Engineer: The target is a winged helix-turn-helix domain-containing protein from Natroniella, possibly just one domain of it, and the binder is a nanobody.

Target: MKLNYKIWLENEQGERVMGKGLLALLSFIDQTGSINKAAKELEMSYRAAWGKLNKAEEELGYDLIERRSGGRGGGGSRLTEKGNNLLDKFNKFSKKVDQELNIMFLDFFDR

Starting design: QVQLVESGGGSVQAGGSLRLSCAASGTTLSTSSMGWFRQAPGKEREGVAALLSLFGITYYADSVKGRFTVSLDNAKNTVYLQMNSLKPEDTALYYCAAQETLRLPIIRPSEAAYWGQGTQVTVSA

Here is the predicted structure of the unmutated complex.
Amino acid sequence: MKLNYKIWLENEQGERVMGKGLLALLSFIDQTGSINKAAKELEMSYRAAWGKLNKAEEELGYDLIERRSGGRGGGGSRLTEKGNNLLDKFNKFSKKVDQELNIMFLDFFDR
Amino acid sequence: QVQLVESGGGSVQAGGSLRLSCAASGTTLSTSSMGWFRQAPGKEREGVAALLSLFGITYYADSVKGRFTVSLDNAKNTVYLQMNSLKPEDTALYYCAAQETLRLPIIRPSEAAYWGQGTQVTVSA
């Protein structure tokens, strides 16, 4: 028997503002410097990736991706300071939750 | 402290399958960033697959997409690389790599903090 669970964050209106999908997108953007490459890794279109980012930024009330003049083929993208902070906080929070949940799981289900 | 030990390498005919294992001690793989790398003779070490298990994030190099699958057995603290439809160009020394930071999947060698010693995979035409 093993534990499985999901975690996400919502605003006060119940709209999702952070979860696995956005985490993955931000992580790959940070790593590759490119929204287009990040979208490719997640098997989504460039337009869908921007849609997810814009929706998240709207729900959060701040930008996650730095805006540059000119078109976006995906190259030269990077996270804002707030985007980096959100990513770092969610990662640290998620690791702590996993640790605590596994301790509780063993307490309840391990003989 | 952290040790990674690969196993499961060997020789196989083209079209065959192998499963590599990487057993870890000194770190918990379910909350680590994991990667499989390979190095063919005369070439640079390249990322093959990566797993950020806590978030269910996977990465595969274009050359292996659809053929290779990375997975984790949390109870055994062991990551696997299932390699199907193997080709001669998959011949390489395969390395397991880890980083305890969860921020990024490790797809470049510079992103890894720990390395295994490698296991050889040889695919005959």

How does the binder sit?

Analyst: All structures and outcomes here are computational predictions, with no assay behind them. Numbering is sequential along each chain, not by an antibody scheme.

The site is mostly helical. In the binder's CDR2, L54 and F55 lie against target residues that include L23, F90, S94 and K95, while I57 and Y59 meet the target's F28. In CDR3, R103 forms salt bridges with the target's D30 and D88, and several other loop residues gather around the target's Q31. This design is the first parent, the running best against which each candidate is compared.

Engineer: What does T58L do in CDR2?

Analyst: Predicted binding is essentially unchanged, so the parent stays. The binder's T58 only grazes the target's F28, suggesting there is little to lose here. The candidate has no reliable pose, so the leucine's contacts are unknown.

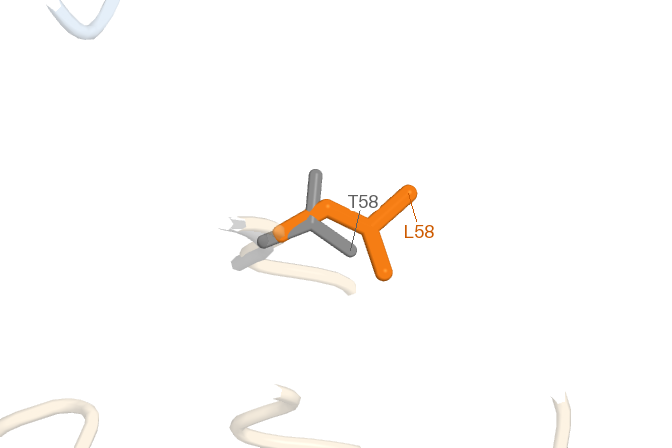
T58L, with no target residue near enough to draw; close-ups show the old side chain in gray, the new in orange and target residues in blue. Only one of the repeated predictions is pictured each time, with dashes for its possible hydrogen bonds; the text goes by what most predictions agree on, which may be fewer bonds.

Engineer: And P105G, in CDR3?

Analyst: It is expected to hurt. The proline rests on the target's F28 and hydrogen-bonds through its backbone to the target's Q31. The glycine version cannot be placed with confidence. Glycine removes the ring and frees the backbone, which may cost both packing and loop shape.

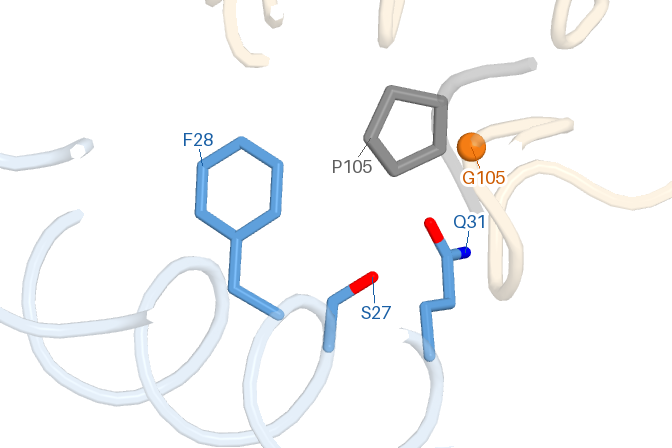
P105G beside target residues S27, F28 and Q31.

Engineer: How does L54D+G56Q fare in CDR2?

Analyst: The pair comes out behind in the prediction, with an uncertain pose. The binder's L54 lies against the target's S94, K95 and D98, so an aspartate could lose nonpolar contact and be repelled by D98. The binder's G56 just brushes the target's K20, and glutamine adds bulk there. Either mutation could be responsible.

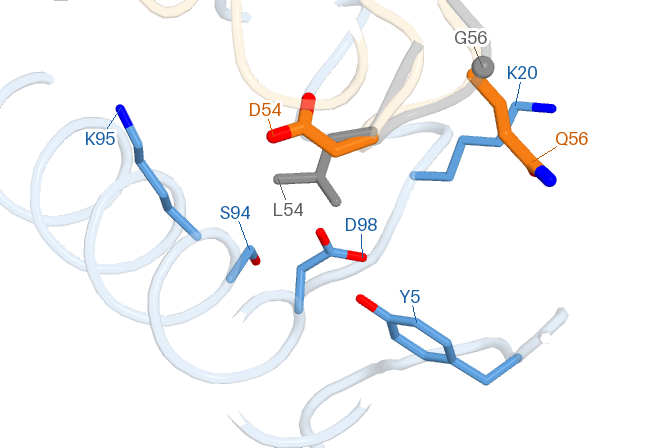
L54D+G56Q laid onto the parent's pose, with target residues including K20, S94, K95 and D98.

Engineer: What about L104F in CDR3?

Analyst: It is predicted to improve binding and becomes the parent. Leucine touches the target's S27, D30 and Q31, whereas phenylalanine settles against Q31 alone. A flat ring may suit the glutamine's flat amide, but the contacts don't themselves explain the gain.

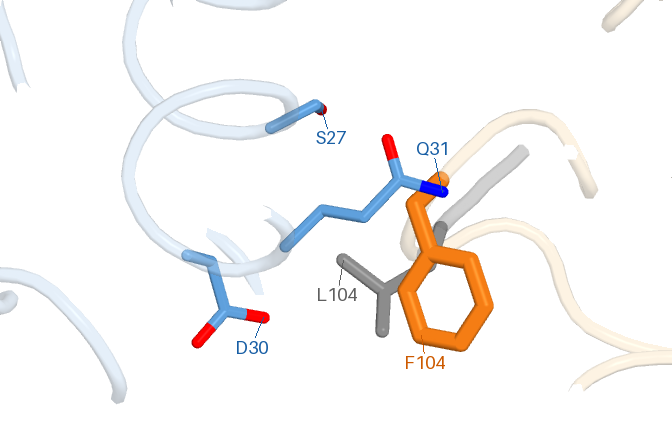
L104F with target residues S27, D30 and Q31.

Engineer: Suppose the same loop gets F104N+E111T.

Analyst: Predicted binding is reduced, and no dependable pose emerges. In the parent, both residues engage the target's Q31, F104 by packing and E111 by a hydrogen bond. Shorter side chains may fail to reach it, though the two effects cannot be separated.

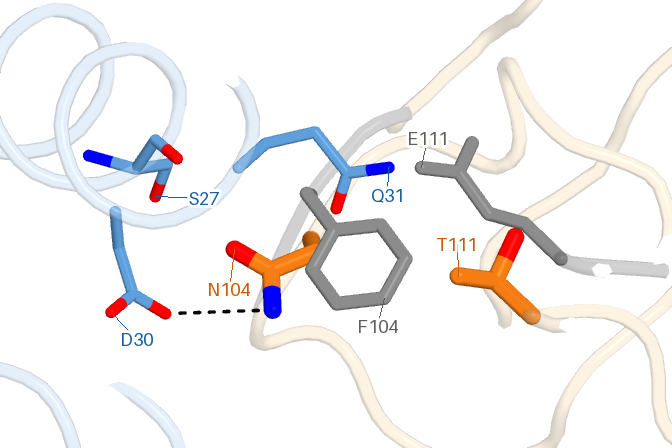
F104N+E111T near target residues S27, D30 and Q31.

Engineer: What happens with F55I in CDR2?

Analyst: That is expected to hurt. The parent's ring spans the target's L23, F90, N91 and S94. The candidate's placement is uncertain, but isoleucine is smaller and branches near the backbone, so it probably covers this partly hydrophobic patch less well.

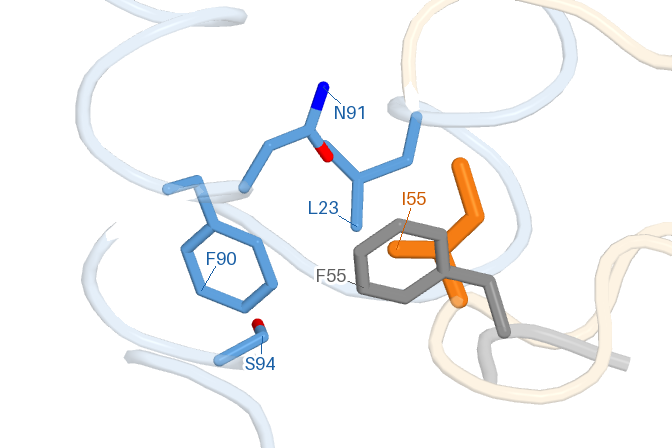
F55I among target residues L23, F90, N91 and S94.

Engineer: And F55L?

Analyst: It also comes out behind in the prediction, again without a trustworthy pose. Leucine stays hydrophobic and branches farther out, so isoleucine's branching is unlikely to be the whole problem. The patch around the target's L23 and F90 seems to prefer an aromatic face.

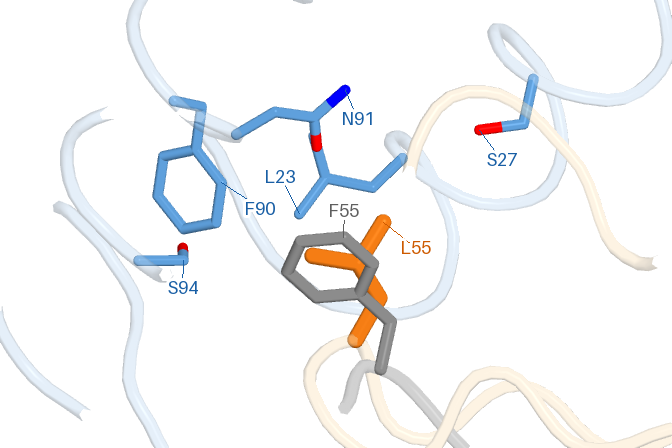
F55L with target residues L23, S27, F90, N91 and S94.

Engineer: How does R103Y do in CDR3?

Analyst: It is predicted to impair binding severely. The arginine pairs with the target's D30 and D88, hydrogen-bonds to its N84 and lies along its L87, while the arginine's backbone bonds to the target's S27. The tyrosine candidate has no settled pose. A neutral ring cannot form either salt bridge, which likely accounts for much of the loss.

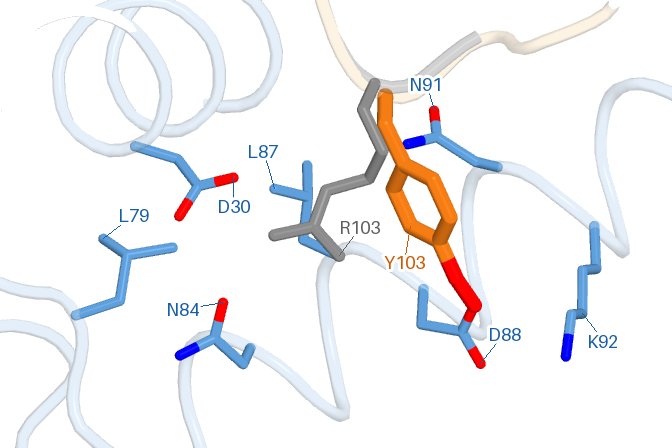
R103Y with target residues including D30, N84, L87 and D88.

Engineer: What about I57D+R103K, across CDR2 and CDR3?

Analyst: Predicted binding is greatly reduced, and the pose is unresolved. Aspartate puts a charge where the binder's I57 meets the target's nonpolar L23, A24 and F28. Lysine keeps the positive charge but lacks arginine's broad, forked tip for bonding to several partners. Both are plausible causes, so this doesn't show whether lysine alone is tolerated.

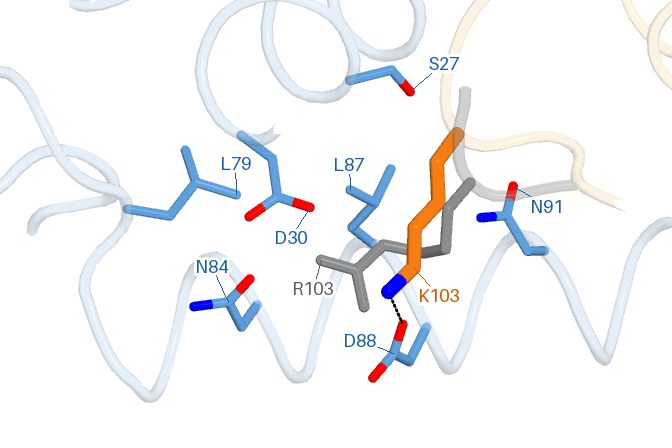
R103K with target residues including S27, D30, N84 and D88.

Engineer: And P105G+I106L in CDR3?

Analyst: This candidate comes out far behind in the prediction and cannot be reliably positioned. It gives up the proline that meets the target's F28 and Q31, while the binder's I106 has no consistent contact to lose. The earlier P105G result makes glycine the likelier cause, though leucine may contribute.

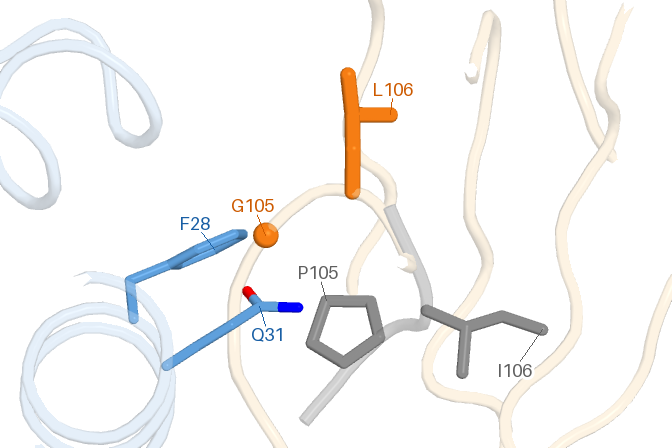
P105G+I106L laid onto the parent's pose, with target residues F28 and Q31.

Engineer: Does L54I change anything in CDR2?

Analyst: It is expected to hurt. Both side chains rest on the target's S94 and D98. The candidate even adds a hydrogen bond from binder S30 to target D98 and a salt bridge from binder K65 to target E43. These contacts don't account for the decline; leucine's shape may simply fit better.

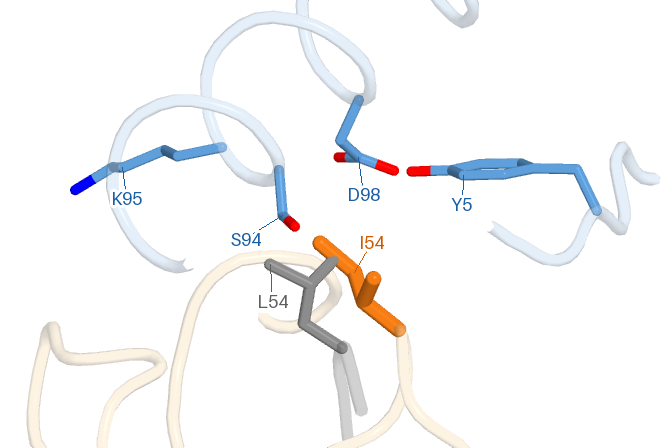
L54I with target residues Y5, S94, K95 and D98.

Engineer: What does I107R do in CDR3?

Analyst: Predicted binding is improved, and it joins L104F in the parent. Isoleucine only leans on the target's Q31. Arginine keeps that contact, adds a hydrogen bond to it and reaches the target's E41 for a salt bridge. The binder's F104 also picks up the target's S27. A long, positive side chain seems to suit this polar edge.

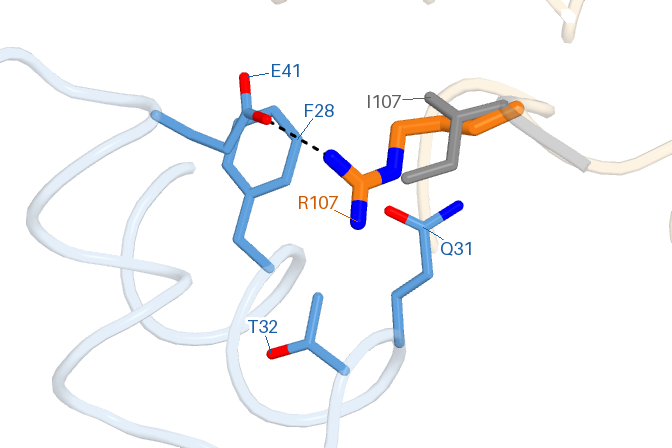
I107R with target residues F28, Q31, T32 and E41.

Engineer: How does F55W fare in CDR2?

Analyst: It is predicted to impair binding, so phenylalanine stays. Tryptophan keeps the contacts with the target's L23, F90, N91 and S94 and adds a hydrogen bond to N91. Elsewhere, binder T31 gains target D98, but binder I57 loses target L23, F104 loses target S27, and R108 loses its bond to the backbone of target Q31. The larger ring may fit at its neighbours' expense.

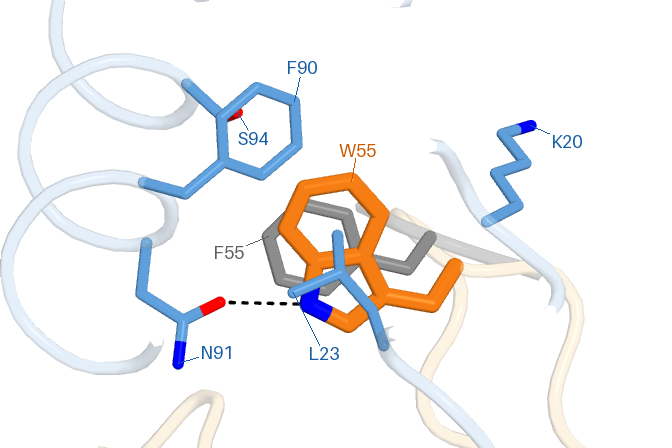
F55W with target residues K20, L23, F90, N91 and S94.

Engineer: What about P105G on the current parent?

Analyst: It is expected to hurt badly, and the pose is again uncertain. This parent's proline still meets the target's F28 and Q31, and having R107 nearby doesn't make up for its removal. That fits the idea that the ring helps shape CDR3.

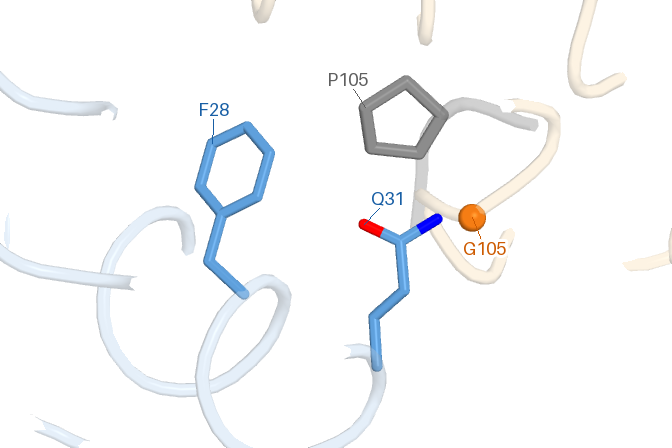
P105G laid onto the parent's pose, with target residues F28 and Q31.

Engineer: And I57L+Q99Y, in CDR2 and CDR3 respectively?

Analyst: The pair comes out far ahead in the prediction, and both are carried forward. Where isoleucine meets the target's L23, A24 and F28, leucine touches only A24. Binder position 99 has no lasting target contact before or after.

The surroundings shift, though. The backbone of binder F55 gains a hydrogen bond to target K20, and binder Y59 gains target Q31 and T32. Meanwhile F55 loses target F90, R103 loses its bond to target S27, and P105 loses target F28. The loops may be settling differently, but neither mutation can be credited alone.

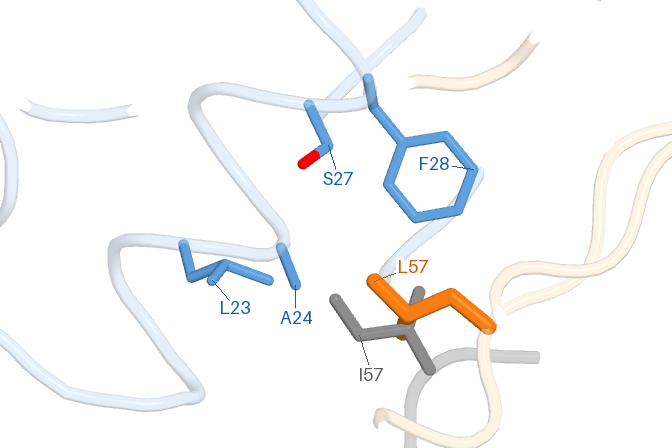
I57L with target residues L23, A24, S27 and F28.

Engineer: What does F55W do on this parent?

Analyst: Here it is expected to help, and it is kept. Tryptophan retains the backbone bond to the target's K20 and the contacts with its L23 and S94. It also packs against K20, regains the target's F90 and hydrogen-bonds to its N91. That last bond appears in the earlier F55W candidate too, so it cannot explain the reversal. Perhaps I57L+Q99Y leaves more room for the larger ring.

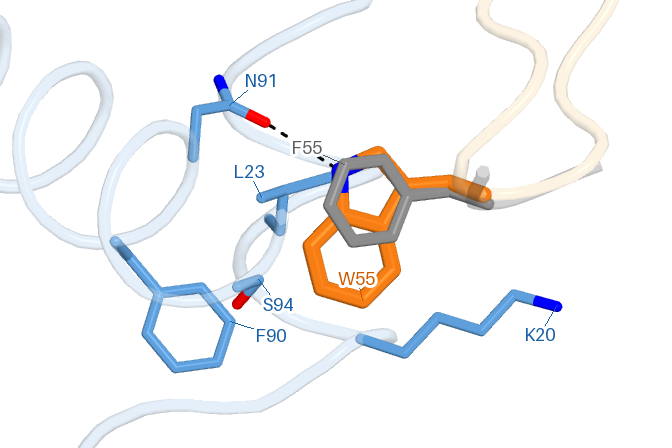
F55W with target residues K20, L23, F90, N91 and S94.

Engineer: What is the effect of F104T in CDR3?

Analyst: Predicted binding is sharply reduced. Phenylalanine now covers the target's S27, F28 and Q31, while threonine offers only a backbone hydrogen bond to Q31. Binder I106 gains a backbone bond to Q31 and binder R107 touches target T32, but binder L102 and R103 lose bonds to the target's N91 and the backbone of its N84, respectively. The bulky ring probably both covers the helix and steadies the loop.

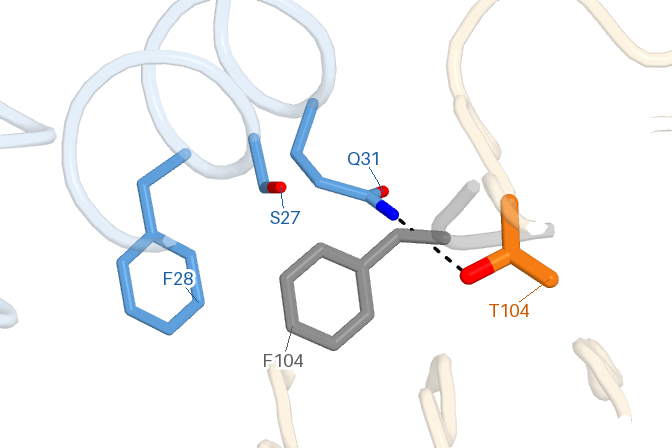
F104T with target residues S27, F28 and Q31.

Engineer: And T58K in CDR2?

Analyst: Predicted binding is about the same, so threonine stays. Both residues only skim the target's F28 and E41, and lysine forms no salt bridge with that glutamate. As with T58L, the position seems too peripheral to matter much.

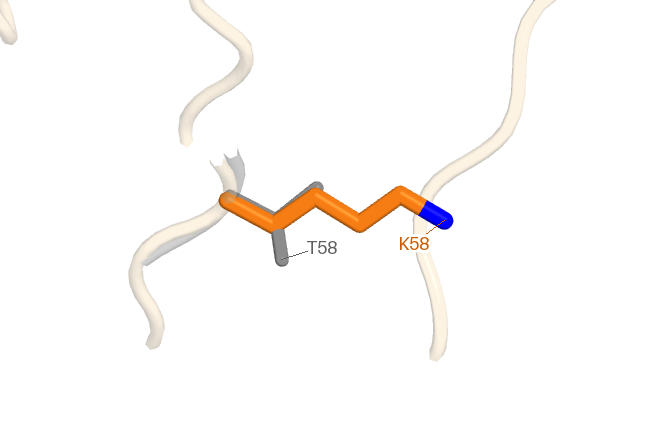
T58K, with no target residue close enough to draw.

Engineer: How about L57F+I106L, in CDR2 and CDR3?

Analyst: Predicted binding is effectively unchanged, and the parent stands. Phenylalanine extends from the target's A24 to its K20, L23 and F28. At binder position 106, packing on the target's Q31 gives way to a backbone hydrogen bond. The effects may cancel or both be small; either way, wider contact brings no net gain.

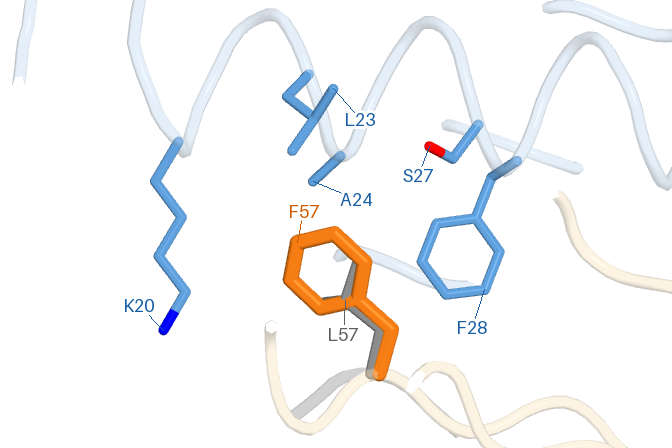
L57F with target residues K20, L23, A24, S27 and F28.

Engineer: Which design is best overall?

Analyst: The one carrying F55W+I57L+Q99Y+L104F+I107R. It comes out far ahead of the start in the prediction, with a confidently modelled interface.

Final design: QVQLVESGGGSVQAGGSLRLSCAASGTTLSTSSMGWFRQAPGKEREGVAALLSLWGLTYYADSVKGRFTVSLDNAKNTVYLQMNSLKPEDTALYYCAAYETLRFPIRRPSEAAYWGQGTQVTVSA

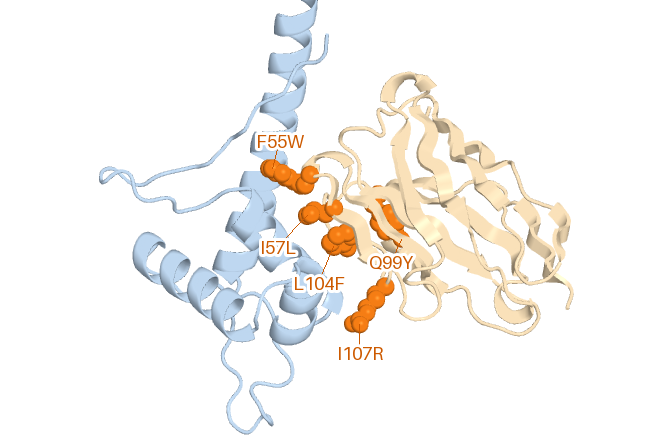
The final complex, with the target pale blue, the binder pale orange and side chains that differ from the start as orange spheres.

Engineer: So what does this target want from a binder?

Analyst: In CDR3, the predictions favor arginine at 103 between the target's D30 and D88, and an aromatic ring at 104 over its S27, F28 and Q31. They favor proline at 105, possibly for loop shape, and arginine at 107, which ends up bonding to the backbone of target Q31. Positive charge recurs around the site, with binder R108 pairing with target D30 and framework K65 with target E41.

In CDR2, they favor leucine at 54 and an aromatic at 55 against the target's L23 and F90, with tryptophan preferred only once I57L+Q99Y is present. Those two mutations are supported as a pair, while position 58 appears tolerant.

The predictions argue against tyrosine at binder position 103, small polar residues at 104, glycine at 105, isoleucine at 54 and aliphatic side chains at 55. Aspartate at 54 or 57 is also suspect, though each appears only alongside another mutation.